# Shaping a minibinder for a DUF3224 protein

The target is a DUF3224 domain-containing protein from Actinomycetes, possibly just one domain of it.

Target sequence: MTNTFTMRTWDEKVVSGPEDGPRYAHAHATFTYSGLIEGESACDYLLYYPGEGYTGSPQTAPGFERIEGSVDGRKGSFVIRHDVAYGADGIRGTFTVVEGSGTGELAGLSGTGTIGGVSETVNYTFDHRL

Starting minibinder: SNKRTARKLKKQIDELAGRMSPEDLAEVKAKLEAFKEAAREQEKGGPSKVSPPVLYNEIMAILEKAAQ

Predicted starting complex, target first:
Amino acid sequence: MTNTFTMRTWDEKVVSGPEDGPRYAHAHATFTYSGLIEGESACDYLLYYPGEGYTGSPQTAPGFERIEGSVDGRKGSFVIRHDVAYGADGIRGTFTVVEGSGTGELAGLSGTGTIGGVSETVNYTFDHRL
Amino acid sequence: SNKRTARKLKKQIDELAGRMSPEDLAEVKAKLEAFKEAAREQEKGGPSKVSPPVLYNEIMAILEKAAQ
């Protein structure tokens, strides 16, 4: 049993600031989850770029992700809050289930997890409670 | 722009090619091509299958190692 997710799409637009300088961008990404979590998701990040292009690109990317599918065989949806960093070792971060966000069999879901990977397939852990 | 970023990355890769292992050189070239494809998709108003900032940082990590 391997806990992974893969990105399907990434759609990014500058929402504040000049194109050629410090700016904020919104990125809407979609993912597919396998393992303990199974399903599809959409995540919205706010990215800060301190200058032109990606030089000094975001060391952290806060975001919210809604996942629809199952956790350990229990069906529903839930929202996680991300704190993700880009570094030499690839993507690393943590996430927390937003309290009260679970639906269906996931009503009352809580928990935290980690993510990490250097490729299009990212490993995760999830320590959850129902 | 992402086209300008890609040109700068290619120049840096070419400048540092002799200081990279064959594996690292192949990796940065492959990632640069993925970055260029993502840039083309975004110019057409569509989503891409890869994250440009993630690819950029992965390329830069290898280039910075080579530059030490």

The site combines target strand residues, including M7, W10, Y86 and I91, with loops at E52–T55, G87–G90 and V118–E120. The binder presents three helices and a loop. Nothing here is measured; every structure and outcome is predicted.

## Step 1: F35->Y + K49->F + V50->Y

Binder F35 rests on target Y54, while loop residues K49 and V50 graze target M7. The swaps sharply loosen the predicted grip. No reliable pose emerges; the loop may lack room for the aromatic rings.

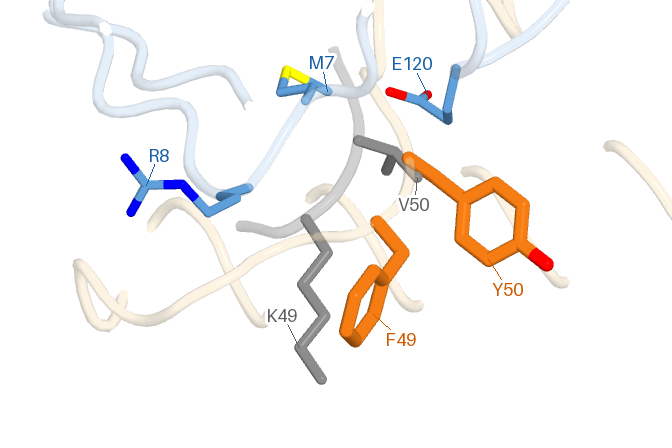
K49->F + V50->Y near target M7, R8 and E120, with old side chains gray, new ones orange and target residues blue. The close-ups each come from a single predicted structure, whose polar contacts are dashed; the discussion ignores those that don't recur across predictions.

## Step 2: R4->I + S48->N + S51->D

Binder R4 pairs with target E52, S48 hydrogen-bonds to target W10 backbone to backbone, and S51 lies against target M7 and W10. The variant shows greatly reduced predicted binding. Its placement is uncertain; losing a salt bridge and putting charge beside nonpolar groups could both hurt.

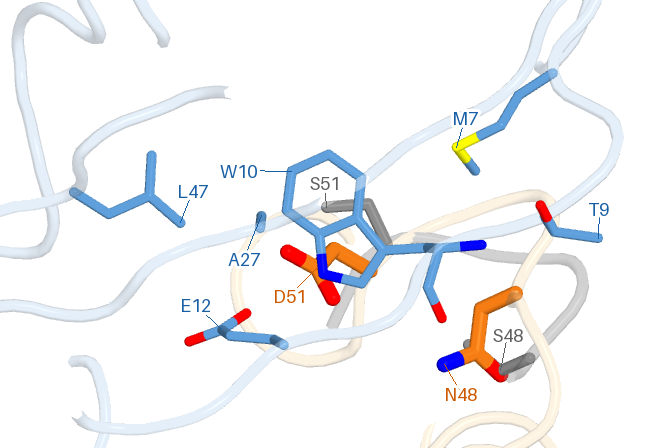
S51->D + S48->N, overlaid on the earlier pose, near target M7, T9 and W10.

## Step 3: F35->L + S51->V + Y56->I

Binder F35 and Y56 flank target Y54, Y56 also hydrogen-bonds to target T55, and S51 meets target M7 and W10. Carrying these swaps, the binder should attach far less firmly. Without a dependable pose, the lost rings and hydroxyls are only suspects.

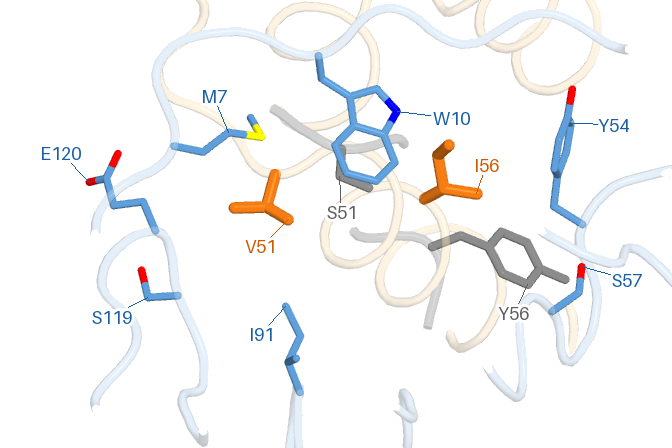
S51->V + Y56->I near target M7, W10 and Y54.

## Step 4: S51->Y + P53->N

Binder S51 and P53 share target W10, and P53 also touches target Y49 and Y54. The variant is predicted to lose affinity. It finds no convincing pose, perhaps because tyrosine crowds the site or asparagine fits the aromatic surface poorly.

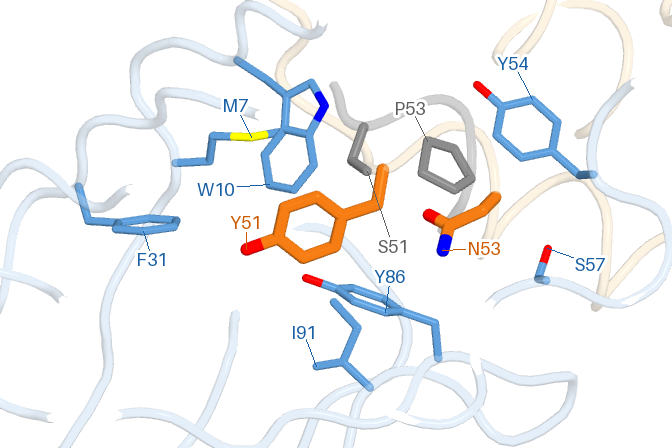
P53->N + S51->Y near target M7, W10 and Y54.

## Step 5: V54->L + N57->P + E58->Q

In helix 3, binder V54 contacts target Y86 and I91, N57 skims target Y86, and E58 skims target V118. The swaps boost predicted affinity, making this the current lead.

Binder L54 extends to target G90 and V118–E120, P57 rests on target G87, and Q58 hydrogen-bonds to the target V118 backbone. Fuller packing and less negative charge near target E120 plausibly help, though no swap is isolated.

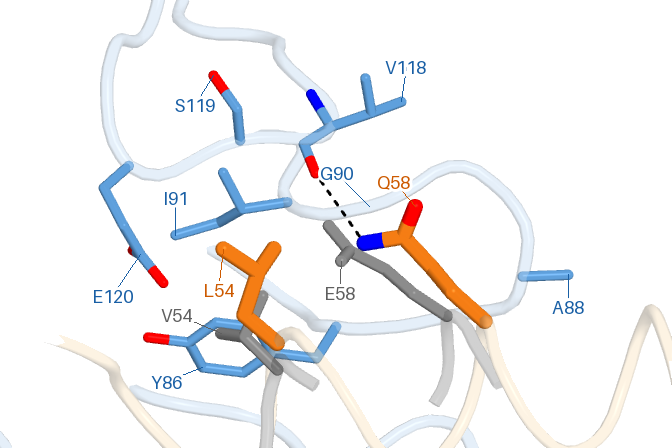
V54->L + E58->Q beside target Y86, I91 and V118.

## Step 6: P47->K + V50->R + M60->Q

Binder P47 touches target T9, V50 now touches target E120, and M60 has no lasting contact. Applied to the current lead, the swaps are roughly neutral for predicted binding and are not kept. Binder K47 reaches target D11 and R50 forms a salt bridge with target E120; water may weaken these charge attractions.

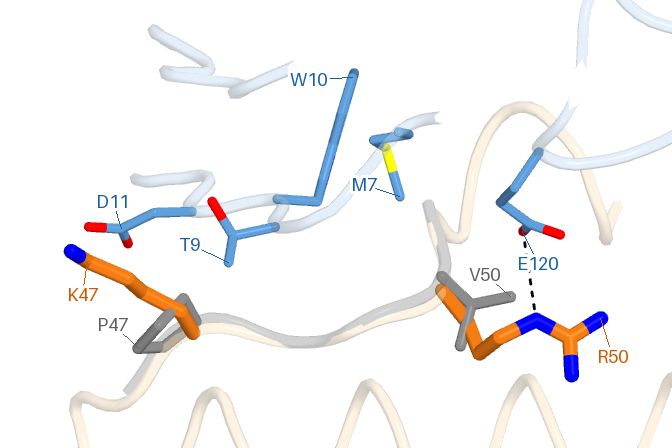
P47->K + V50->R beside target T9, D11 and E120.

## Step 7: P47->L + Y56->Q

Binder P47 sits on target T9, and Y56 on target Y54. The modelled grip loosens greatly. Binder L47 reaches target D11 and Q56 hydrogen-bonds to the target Y54 backbone, but L54 loses target Y86 and V118. That weakened packing may outweigh the gains.

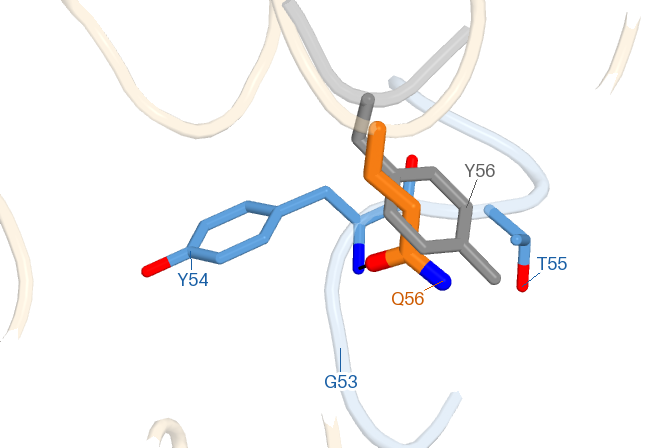
Y56->Q beside target G53, Y54 and T55.

## Step 8: S51->G + P53->A + L54->T

Binder S51 and P53 cover target W10, while L54 spans target Y86 to E120. The variant shows much weaker computed binding. Binder G51 scarcely reaches target W10, A53 leaves it, and T54 keeps only target Y86 and I91. Smaller side chains probably underfill the site.

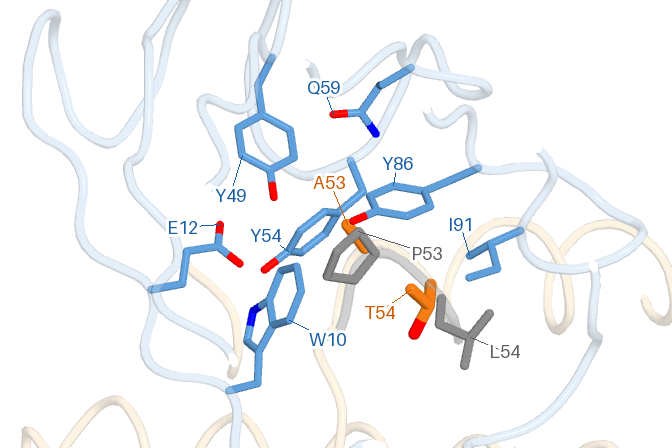
L54->T + P53->A near target W10, Y86 and I91.

## Step 9: P47->D + K49->P + L54->Y

Binder P47 contacts target T9, K49 brushes target M7, R8 and E120, and L54 nestles by target I91. This variant should attach about as firmly as the current lead, which stays.

The binder's new Y54 hydrogen-bonds to the backbone of target V118 and S119, and P49 meets target E120. However, binder D47 drifts off target T9 and Q58 loses its hydrogen bond, so gains and losses may cancel.

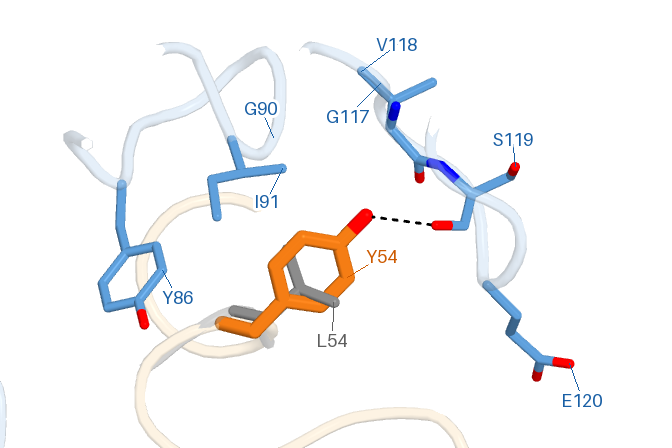
L54->Y beside target Y86, I91, V118 and S119.

## Step 10: P52->Y + P53->E + Q58->M

Binder P52 and P53 press on target Y54, P53 also meets target W10 and Y86, and Q58 bonds to target V118. The variant is expected to lose much of its affinity. No trustworthy pose remains; the prolines may shape the start of helix 3, and glutamate is costly to bury.

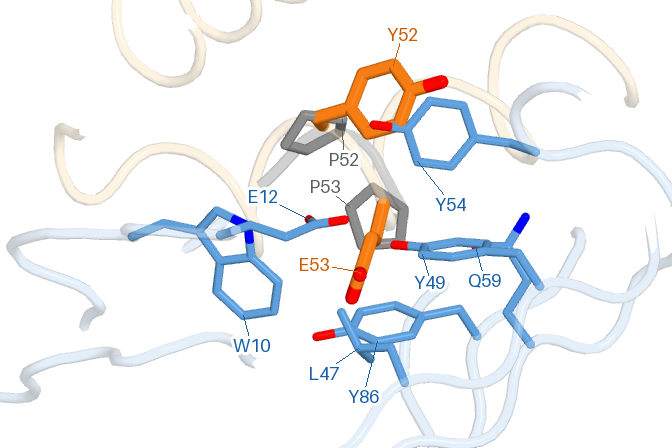
P53->E + P52->Y, overlaid on the earlier pose, near target W10, Y54 and Y86.

## Step 11: N2->D + T5->V + Q42->K

Binder N2 hydrogen-bonds to target Y54, T5 grazes target G53, and Q42 bonds to the target E12 backbone. The swaps raise predicted affinity, and the variant becomes the current lead.

Binder D2 keeps the bond, while V5 and K42 make only glancing contact. The contacts leave the gain unexplained, though aspartate can stabilize a helix's start and lysine complements this acidic surface.

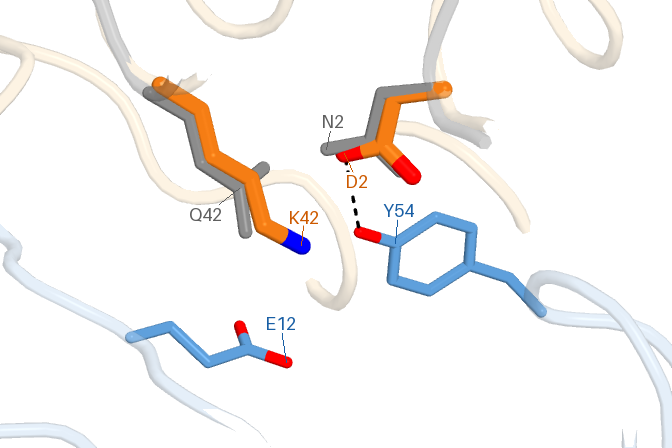
N2->D + Q42->K near target E12 and Y54.

## Step 12: P47->L + V50->M + Y56->Q

Binder P47, V50 and Y56 lean on target T9, E120 and Y54, respectively. Applied to the current lead, the swaps strongly disfavor predicted binding. Binder Q56 again bonds to the target Y54 backbone, but M50 only brushes the target and Q58 loses packing on target G90 and V118. As in step 7, helix 3 may sit less snugly.

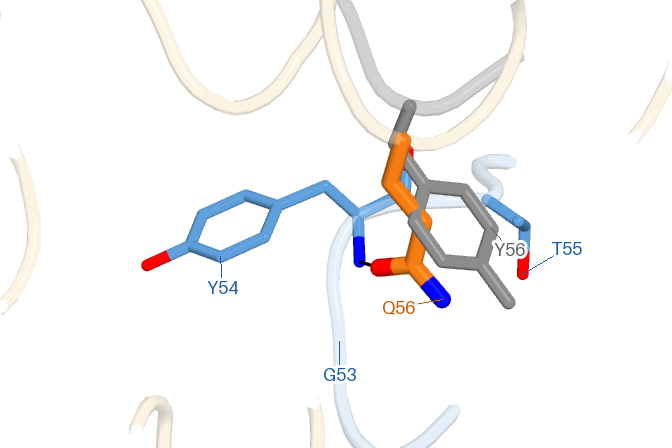
Y56->Q near target G53, Y54 and T55.

## Step 13: Y56->Q + A61->G

Binder Y56 lies against target Y54, and A61 against target A88. The swaps tighten the predicted grip, and this becomes the current lead.

Binder Q56 bonds to the target Y54 backbone and rests on target T55, G61 eases off target A88, and S1, V5 and K8 engage target E52. Step 12 made those gains too, but here Q58 keeps its packing. Either the leucine at binder position 47 spoiled steps 7 and 12, or G61 helps accommodate Q56.

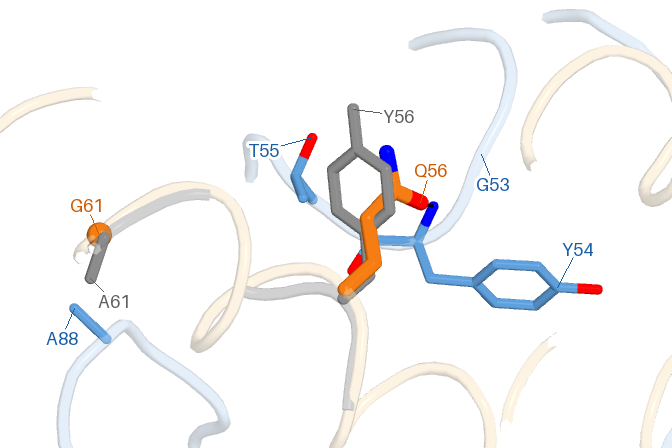
Y56->Q + A61->G beside target Y54, T55 and A88.

## Step 14: V5->Q + K31->E + K49->L

Binder V5 contacts target E52, K31 skims target V118, and K49 skims target M7, R8 and E120. The variant shows far poorer predicted binding. Its pose is unresolved; losing positive charge against an acidic target may contribute.

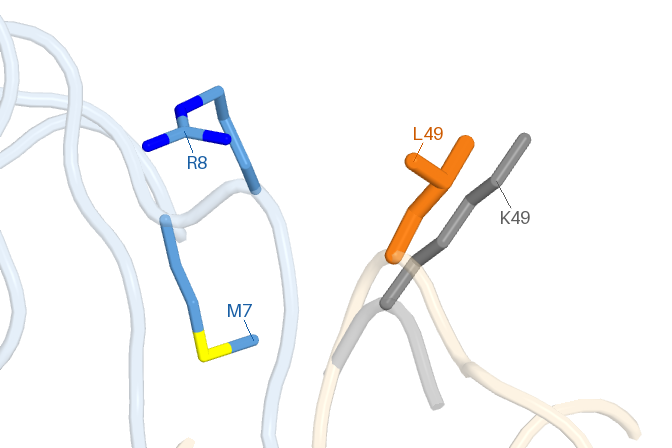
K49->L near target M7 and R8.

## Step 15: K8->N + L54->F + Q58->R

Binder K8 pairs with target E52, while L54 and Q58 both hold target V118. With these swaps, the binder should attach much less firmly. Binder N8 loses the salt bridge, F54 retains only target I91, and R58 bonds to the target A88 backbone instead. Tyrosine was tolerated in step 9, so ring size alone seems an unlikely cause.

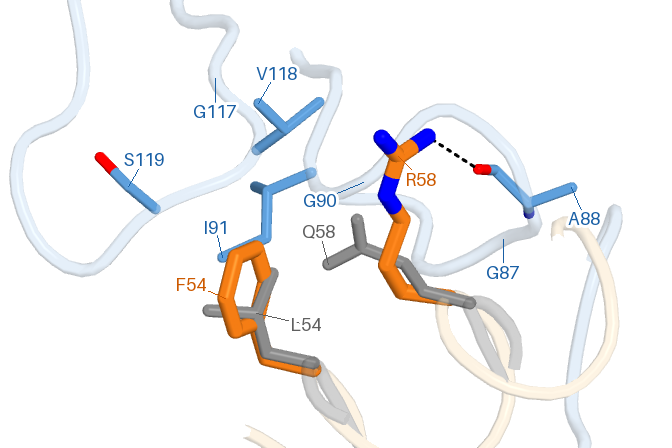
L54->F + Q58->R near target A88, I91 and V118.

## Step 16: S51->I + P53->A

Binder S51 touches target M7 and W10 and now hydrogen-bonds to target E120; P53 contacts target W10, Y49, Y54 and Y86. The variant is predicted to lose substantial affinity. Binder I51 gains target Y86 but drops the hydrogen bonds, A53 leaves target W10 and Y54, and L54 loses packing. Serine and proline likely seat this region together.

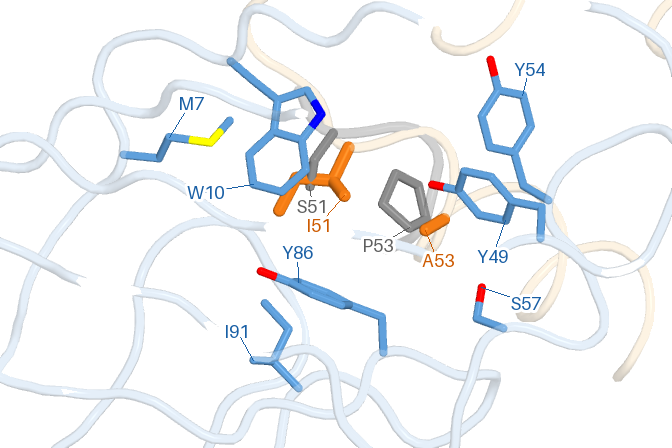
S51->I + P53->A near target M7, W10 and Y86.

## What the predictions favor

The best design comes from step 13 and carries the swaps of steps 5, 11 and 13. Its modelled interface is confident, and its predicted binding far exceeds that of the start.

Final sequence: SDKRVARKLKKQIDELAGRMSPEDLAEVKAKLEAFKEAAREKEKGGPSKVSPPLLQPQIMGILEKAAQ

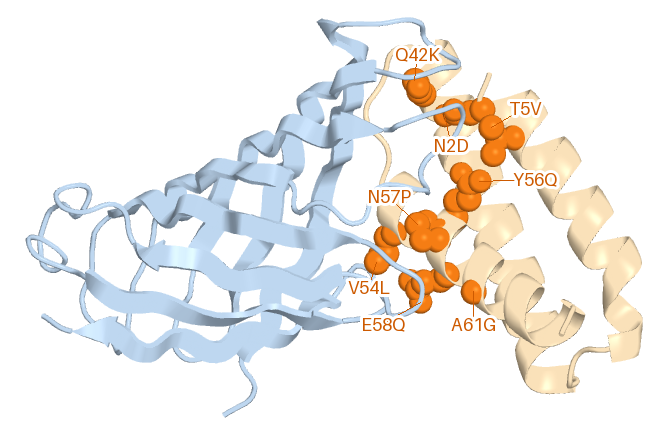
The final complex, with the target pale blue, the binder pale orange and changed side chains as orange spheres.

The predictions favor a compact core: binder S51 between target M7, W10 and E120, prolines at binder 52 and 53 against the aromatic patch, and L54 spanning target Y86, I91 and V118. Binder S48, Q56 and Q58 hydrogen-bond to the target backbone, and P57 rests on target G87. At the edge, binder R4 and K8 supply positive charge to target E52, while D2, F35 and K42 surround target Y54.

They argue against replacing binder S51 or P53, shrinking L54, putting leucine at binder 47, or removing positive charge near target E52. Since swaps always came in groups, these warnings remain inferences.